# Mutating a minibinder against a Stappiaceae dephospho-CoA kinase/protein folding accessory domain-containing protein

Our target was a dephospho-CoA kinase/protein folding accessory domain-containing protein from Stappiaceae, or possibly one domain of it.

Here is the target sequence: MAIKLFSHDPDWIKQAELLIFDLSRLLGDKASRIDHVGSTAVPGLSAKPKLHIDITLRPDIEPVSLCPPFYLFGYANPGIVRREGEIQLTRPAGRRMFPYLPCGRPTLMAHRLCLCRSGRTASRHRRNFRDALRSDPVTAANYQQLKQELVARFGPAEDWERYNSGKTSFITNVLSQLRT

And here is the starting minibinder: MEEKTEEELEKSFELFDELDEITEKLIKKGKLSIDDLMKIYSKIYPSSRPSKLTEYQEKVKEILKSFLK

Predicted structure:
């Protein structure tokens, strides 16, 4: 699979908002918050066209208990148990969960959901990094330049491990500059 | 997660369309809410572990049809 970045499409954020609306209706009060995270959540930042959504569950809900309804909507669990007990559910582009409800869109782009426990570090870091990039265009531009350099360097060999690990120092430095 | 065949994917898409039609009809008649739908989905999976999505969809269809009665 080629490592490729696309110019940010404002429609990505609109699709994430619609997806979060559908998830809110599906989950009700079982989710304490639902967040669009990752590079697609930052206007103007090039990214792979795949939404990343974090679903933070109330403390009394085990993430695994919520997987069955998602299988009906075409999600797959890739068999990876994420740190802190997070569960990933992925699906390709396809039909919206509730296409019969009023809106202007019957389909959604490819996305990954992460079912997260309350009060955990990984989901908080993803939100904080998103917010830092949203609030600081210079940092967002530096991150985009870093990603472009990583694509140039590791893309020809399709070295996903080095591409992904190459971001770690940048992300850690940004987070370390935040009070929390 | 188990791989889907081309035939299984086509069947699954047809079942999505059927489920959408039944669900929309029930919601418009006030016989089903989104919360009710969530309860149905959650109940079916724990009592049944289908190897294919289409088996899961068929069980949901049977339950939804019973609401049309």
């Amino acid at each position: 699979m080629a490592i490729k970045l696309f110019s940010h499409d404002p429609d990505w954020i609109k699709q994430a908002e619609l997806l979060i609306f559908d998830l809110s209706r599906l989950l009700g009060d079982k989710a304490s918050r639902i967040d669009h995270v990752g590079s697609t959540a930052v206007p103007g930042l090039s990214a792979k066209p795949k939404l990343h959504i974090d679903i933070t569950l109330r403390p009394d809900i085990e993430p695994v208990s919520l997987c069955p309804p998602f299988y009906l909507f075409g999600y797959a669990n890739p068999g990876i148990v994420r740190r802190e007990g997070e569960i990933q559910l992925t699906r390709p582009a396809g039909r919206r969960m509730f296409p019969y409800l009023p809106c202007g869109r019957p389909t959604l782009m490819a996305h990954r959901l992460c079912l997260c426990r309350s009060g955990r570090t990984a989901s908080r870091h993803r939100r904080n990094f998103r917010d830092a990039l949203r609030s600081d265009p210079v940092t967002a531009a530096n991150y985009q330049q870093l990603k472009q350099e990583l694509v140039a360097r590791f893309g020809p060999a399709e070295d996903w491990e080095r591409y992904n690990s190459g971001k770690t120092s940048f992300i850690t430095n940004v987070l370390s500059q935040l009070r929390t | 997660m188990e791989e889907k065949t081309e035939e299984e994917l086509e069947k699954s898409f047809e079942l999505f369309d059927e489920l959408d039609e039944i669900t929309e009809k029930l919601i418009k008649k006030g016989k089903l809410s989104i919360d009710d739908l969530m309860k149905i989905y959650s109940k079916i999976y724990p009592s049944s572990r289908p190897s294919k999505l289409t088996e899961y969809q068929e069980k949901v269809k049977e339950i939804l049809k019973s609401f049309l009665k």

Every structure and every effect on binding that follows was computed, and none has been tested by experiment.

## Design 1: D20N

Let's begin in the binder's first helix, where Asp20 became asparagine, keeping its size but losing its negative charge. We can't say what the aspartate touched, because the starting design had no reliable placement on the target.

Predicted binding was weaker. The variant could not be placed with confidence either, so there were no contacts to explain the drop. The starting sequence remained the current lead.

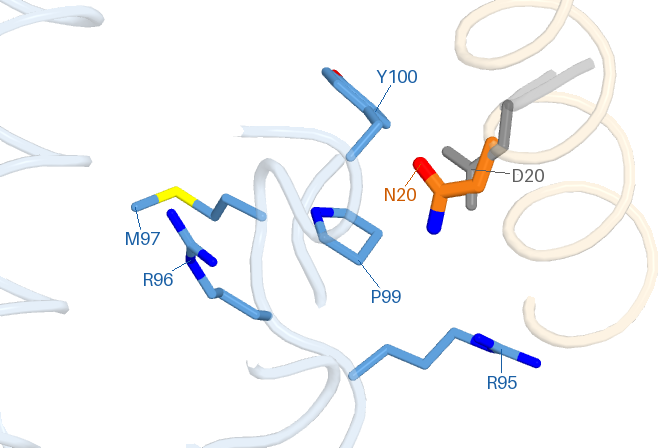
D20N is shown with target Arg95, Arg96, Met97, Pro99 and Tyr100, with the old side chain in gray, the new one in orange and target residues in blue. Here and below, any dashes link polar atoms that lie close in one sampled model; only those that persist from model to model count as bonds in the text.

## Design 2: M1S

At the very start of the binder chain, the oily Met1 gave way to a small, polar serine. With the lead's position uncertain, the methionine had no known partners.

Predicted binding was essentially unchanged, and the binding mode stayed unresolved. Chain ends are often flexible and exposed to water, which may be why the swap made so little difference. Met1 stayed.

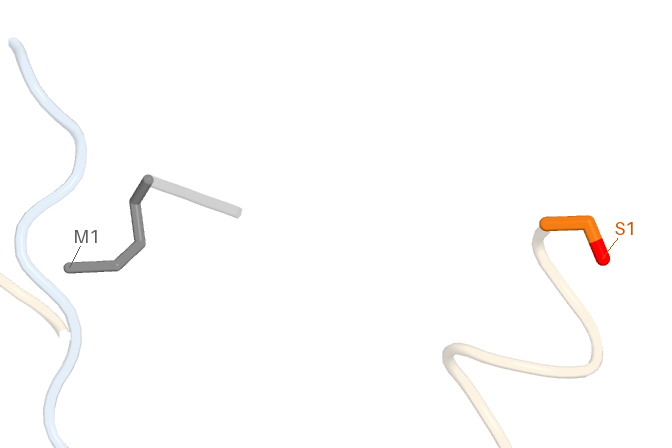
M1S is shown with the old binder overlaid on the new pose, and no target residue is near enough to be drawn.

## Design 3: L37Y

Now to the binder's second helix. Leu37, likewise without assignable target contacts, was replaced by tyrosine, a larger, aromatic residue tipped with a hydroxyl.

This design was expected to be a weaker binder, and it also lacked a dependable pose. A stiff ring may have fitted poorly where the leucine had been, but that is only a guess. The lead kept its leucine.

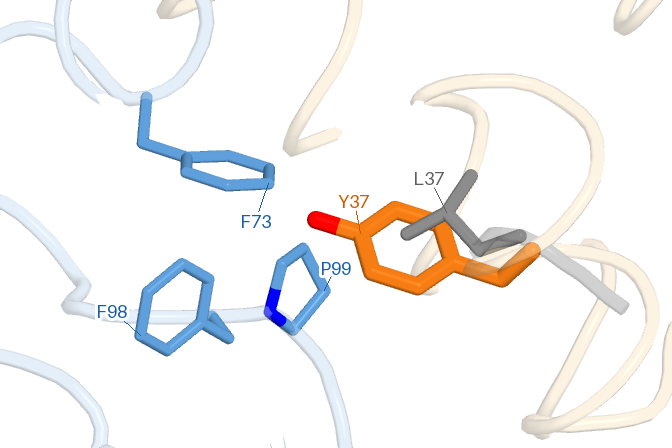
L37Y is shown near target Phe73, Phe98 and Pro99, with the old binder overlaid on the new pose.

## Design 4: Y41L

One turn along the same helix came the reverse exchange, with binder Tyr41 becoming leucine. That removed the ring and hydroxyl but left a sizable hydrophobic group. What the tyrosine touched was unknown.

Again, predicted binding weakened. No trustworthy complex emerged to tell us why, and the starting design remained the lead.

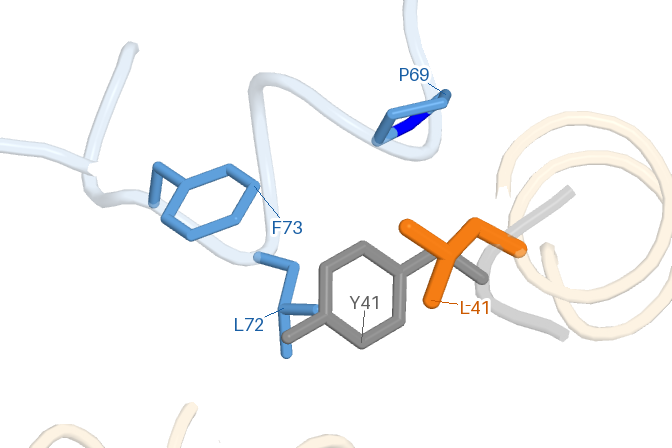
Y41L is shown beside target Pro69, Leu72 and Phe73.

## Design 5: Y41A

The same binder tyrosine, still without defined partners, was next changed to alanine, whose side chain is a single methyl group.

Predicted binding was stronger, and for the first time the binder took up a well-defined position. Ala41 rested against Pro69 and Leu72, two hydrophobic residues on a target helix. The likely reading is that a methyl group let the two helices approach closely, while tyrosine and leucine held them apart. Alanine's strong preference for helices may have helped too. Y41A became the current lead.

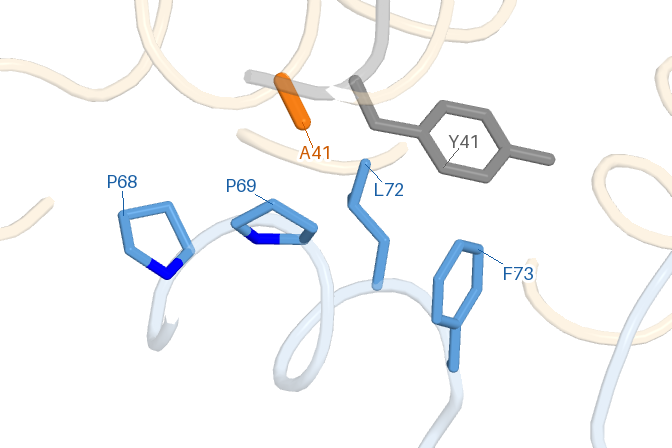
Y41A is shown with target Pro68, Pro69, Leu72 and Phe73.

## Design 6: A41F

Binder Ala41, in contact with target Pro69 and Leu72, was then changed to phenylalanine. Think of it as the original tyrosine without its hydroxyl.

Predicted binding fell, and the defined pose was lost. That suggests the trouble with tyrosine had gone beyond its polar tip, since even a purely hydrophobic ring seemed not to fit. Alanine stayed.

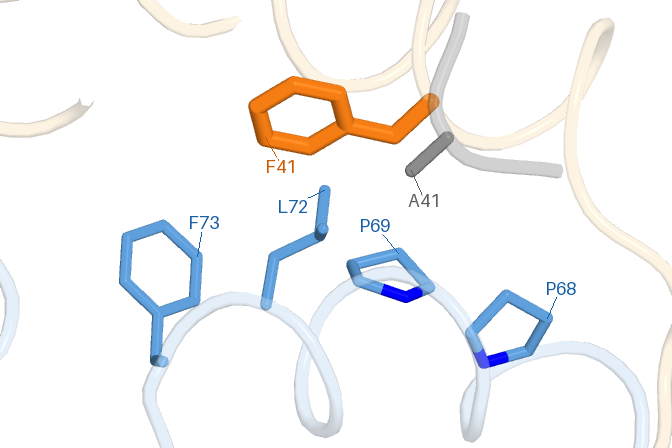
A41F is shown alongside target Pro68, Pro69, Leu72 and Phe73.

## Design 7: A41V

What about valine? It added just two methyl groups to the binder alanine that lay against target Pro69 and Leu72.

The result was expected to be a much weaker binder, with no reliable placement. Size alone can't account for this, because the larger phenylalanine cost less. Valine branches right beside the backbone, which suits helices poorly and may have put bulk exactly where the surfaces met. The lead remained Y41A.

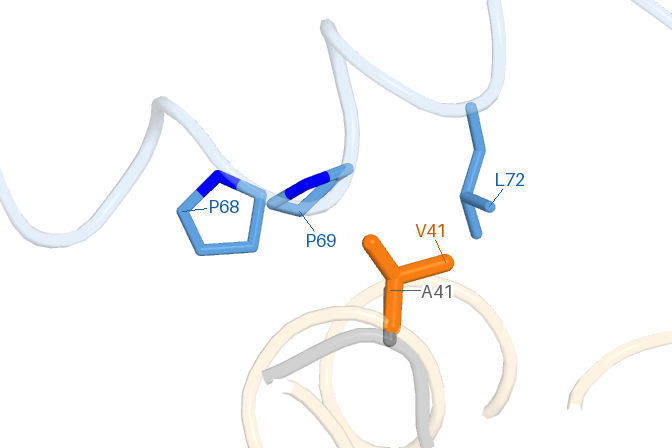
A41V is shown near target Pro68, Pro69 and Leu72, with the variant overlaid on the earlier design's pose.

## Design 8: M38D

Met38, also on the binder's second helix, lay against target Leu26 and Pro69. This mutation replaced it with a short, negatively charged aspartate.

Predicted binding was weaker, and the model no longer settled on a binding mode. A carboxylate is costly to pull out of water, and a leucine and a proline side chain would offer it no compensating partner. The mutation was dropped.

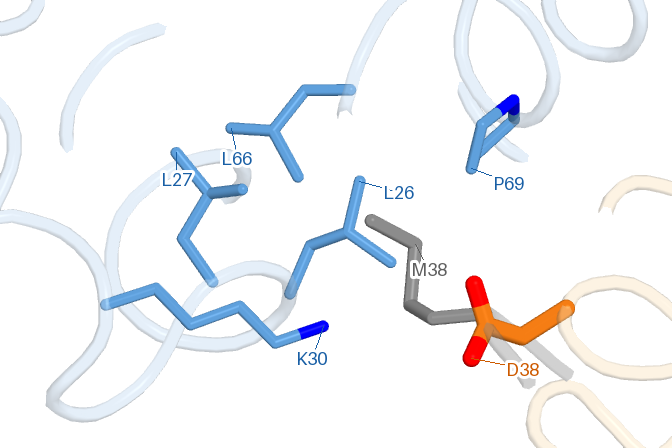
M38D is shown with target Leu26, Leu27, Lys30, Leu66 and Pro69.

## Design 9: M38L

The same binder methionine, touching target Leu26 and Pro69, was next exchanged for leucine, which is hydrophobic and of similar size.

This too was expected to be a weaker binder. Leu38 kept both partners and also reached target Phe73, so the contacts don't explain the loss. Taken with the aspartate result, it may mean that the site suited a long, flexible hydrophobic chain better than a branched one. Met38 was retained.

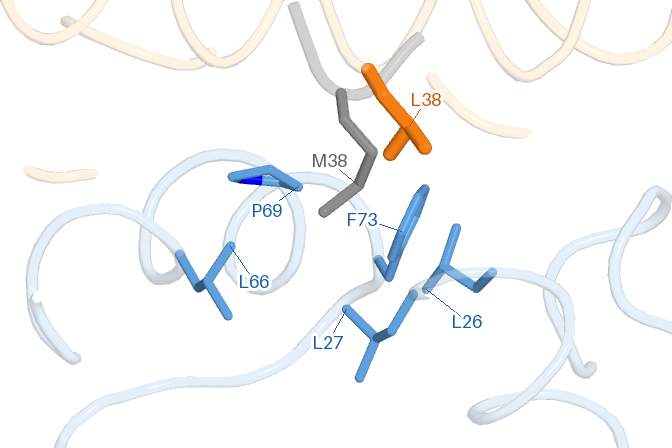
M38L is shown with target Leu26, Leu27, Leu66, Pro69 and Phe73.

## Design 10: D20N

We then returned to D20N, this time on the Y41A lead, where binder Asp20 formed a salt bridge with target Arg96.

Predicted binding stayed about the same. Asn20 hydrogen-bonded to the backbone of that arginine and leaned on target Pro99. Elsewhere, binder Phe16 exchanged target Leu72 and Gly74 for Arg95, binder Glu24 met target Tyr100, and binder Tyr56 gained a hydrogen bond to the backbone of target Pro68.

The gains and losses apparently canceled. Notice that this mutation had weakened predicted binding in the starting design, so its effect seemed to depend on the background. Asp20 stayed.

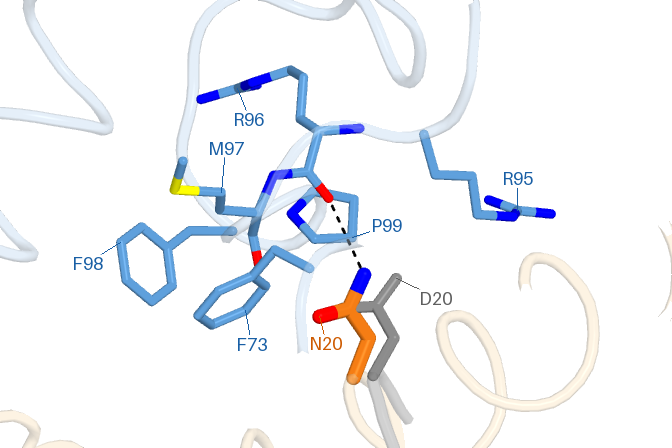
D20N is shown with target Phe73, Arg95, Arg96, Met97, Phe98 and Pro99.

## Design 11: E24N

A turn farther along the binder's first helix, Glu24 made no consistent contact with the target. It became asparagine, which is shorter and neutral.

Predicted binding weakened, and the pose became uncertain. With no steady contact to lose, the cause was not obvious. The glutamate may have supplied longer-range attraction to the target's arginine-bearing loop, and asparagine is also less comfortable in a helix. The lead kept Glu24.

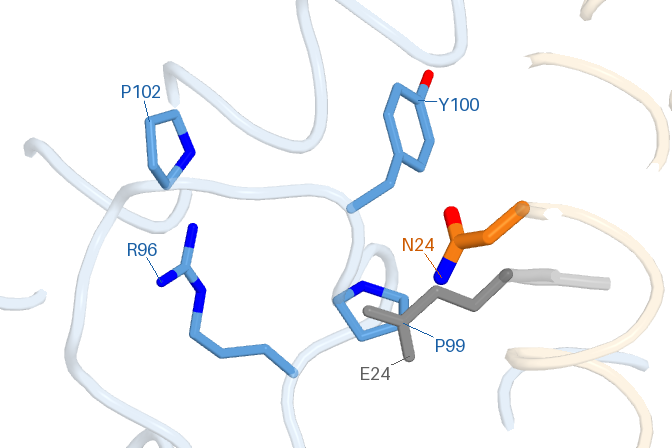
E24N is shown near target Arg96, Pro99, Tyr100 and Pro102.

## Design 12: I34E

Ile34, on the binder's second helix, touched both Leu26 on a target helix and Tyr100 on a target loop. It was changed to glutamate.

We got what was expected to be a weaker binder, without a credible pose. As with aspartate at binder position 38, a charge had replaced a hydrophobic contact, probably giving up packing while adding the cost of shedding water. Isoleucine stayed.

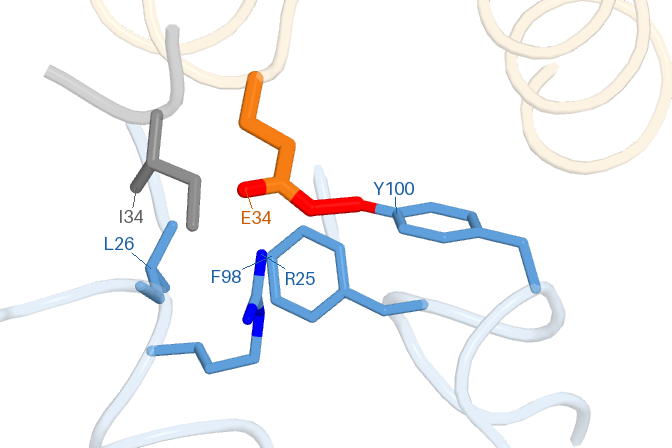
I34E is shown with target Arg25, Leu26, Phe98 and Tyr100.

## Design 13: Y45F

In the loop after the binder's second helix, Tyr45 sat against target Pro68 and Tyr71. Changing it to phenylalanine removed only the hydroxyl.

Predicted binding was much stronger. Phe45 kept both partners and added target Leu72, while binder Phe16 and Tyr56 lost their contacts with that leucine. The hydroxyl had shown no hydrogen bond to the target, so removing it plausibly spared a polar group from burial and let the ring settle onto the hydrophobic surface. Y41A/Y45F became the current lead.

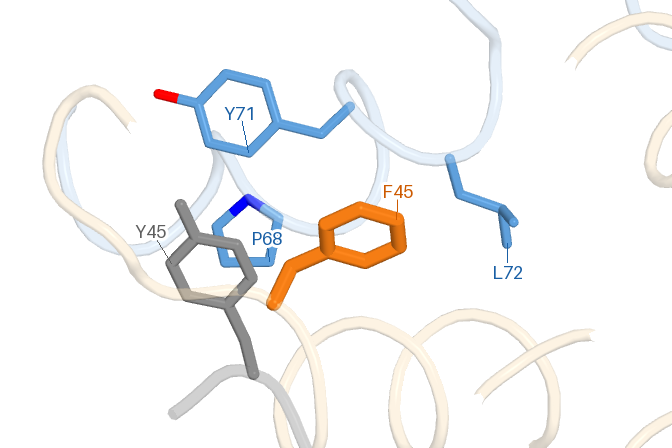
Y45F is shown with target Pro68, Tyr71 and Leu72.

## Design 14: T23M

Back on the binder's first helix, Thr23 had no lasting contact with the target. Its replacement was the longer, less polar methionine.

This design was expected to be a stronger binder. Met23 reached target Leu72 and Phe73, probably spanning a gap that threonine was too short to fill. Methionine also tends to support a helix better. The current lead was now T23M/Y41A/Y45F.

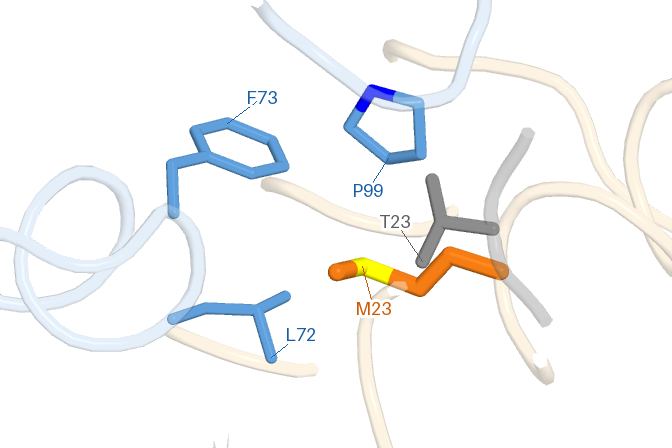
T23M is shown with target Leu72, Phe73 and Pro99.

## Design 15: F16W

On the same helix, binder Phe16 contacted target Phe73, Gly74 and Arg95. It became tryptophan, which has a broader ring system and an NH that can donate a hydrogen bond.

Predicted binding strengthened. Trp16 hydrogen-bonded to the backbone of target Tyr71 and lay along Gly74, Tyr75, Ala76 and Arg95, leaving Phe73 behind. Other binder residues adjusted as well: Leu19 met target Leu72, Glu24 met target Pro99, and Met38 shifted from target Leu26 to Lys30.

Tryptophan probably suited this spot because it could both cover the loop and satisfy an available backbone carbonyl. F16W joined the lead.

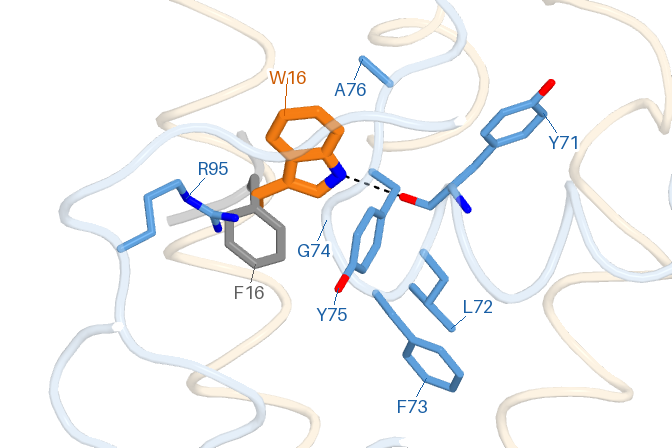
F16W is shown with target Tyr71, Leu72, Phe73, Gly74, Tyr75, Ala76 and Arg95.

## Design 16: A41F

In the F16W/T23M/Y41A/Y45F lead, binder Ala41 touched only target Leu72. Phenylalanine was tried at this position in the new setting.

Predicted binding was far weaker, and the binder could no longer be placed reliably. The surrounding mutations had apparently made no room for a ring. Alanine, which had fared better than tyrosine, leucine, valine and phenylalanine, was kept.

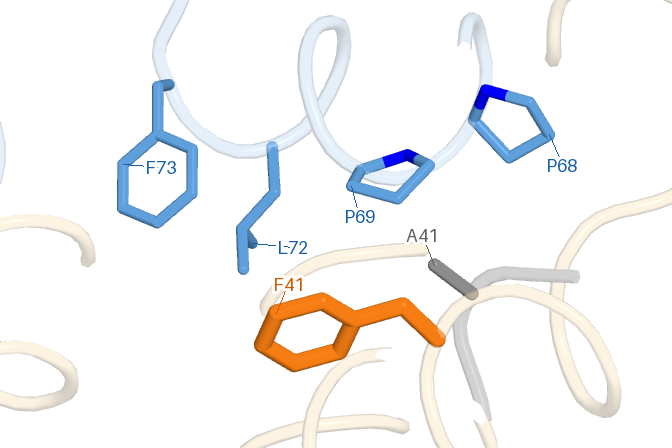
A41F is shown beside target Pro68, Pro69, Leu72 and Phe73.

## Design 17: L19I

Leu19, on the binder's first helix, rested on target Leu72. It was changed to isoleucine, which has the same atoms but branches nearer the backbone.

Predicted binding hardly moved. Ile19 only grazed that leucine, and binder Met23 lost its contact with target Phe73. Those small packing differences seemed to matter little, and the lead kept Leu19.

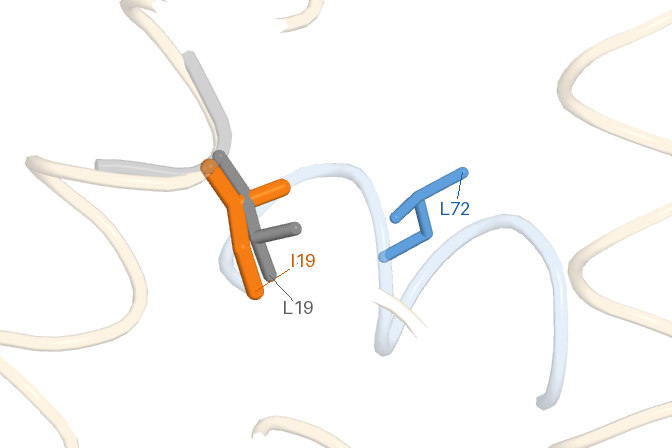
L19I is shown next to target Leu72.

## The resulting design and the target's preferences

The best design overall was F16W/T23M/Y41A/Y45F. It had a confidently modeled interface and was expected to be a much stronger binder than the starting sequence.

Its sequence was: MEEKTEEELEKSFELWDELDEIMEKLIKKGKLSIDDLMKIASKIFPSSRPSKLTEYQEKVKEILKSFLK

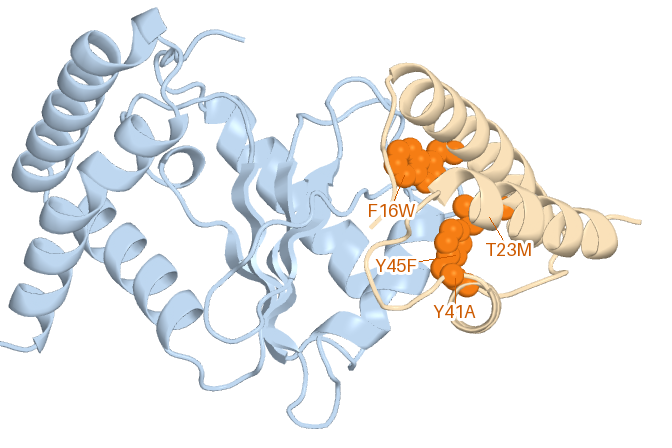
The whole final complex is shown with the target in pale blue, the binder in pale orange and the side chains that differ from the start as orange spheres.

So what did this target want? The predictions favored close hydrophobic packing on its helix from Pro68 to Phe73, above all around Leu72, which was touched by binder Leu19, Met23, Ala41, Phe45 and Val60. On the binder, that meant a tiny alanine at 41, a ring without a hydroxyl at 45 and a long, flexible methionine at 23. Position 19 accepted either leucine or isoleucine.

Beside that core, the predictions favored tryptophan at binder position 16, covering the target's Gly74 to Ala76 loop and hydrogen-bonding to the Tyr71 backbone. They also favored keeping binder Ile34, against target Leu26, Tyr100 and Leu101, and binder Met38, against target Lys30, Pro69 and Phe73.

Acidic binder residues met the target's positive charges. In the final model, binder Asp17 and Asp20 paired with target Arg95, binder Glu24 with target Arg96, and binder Asp35 with target Lys30. Of these, only positions 20 and 24 were varied, with glutamate preferred at 24 and the charge at 20 dispensable in one background. The binder's loop added untested contacts, including hydrogen bonds from Arg49 to the backbone of target Asn77 and Pro78.

As for what to avoid in the binder, the predictions argued against acidic residues at 34 and 38, leucine at 38, tyrosine at 37 or 45, asparagine at 24 and, most consistently, side chains larger than alanine at 41.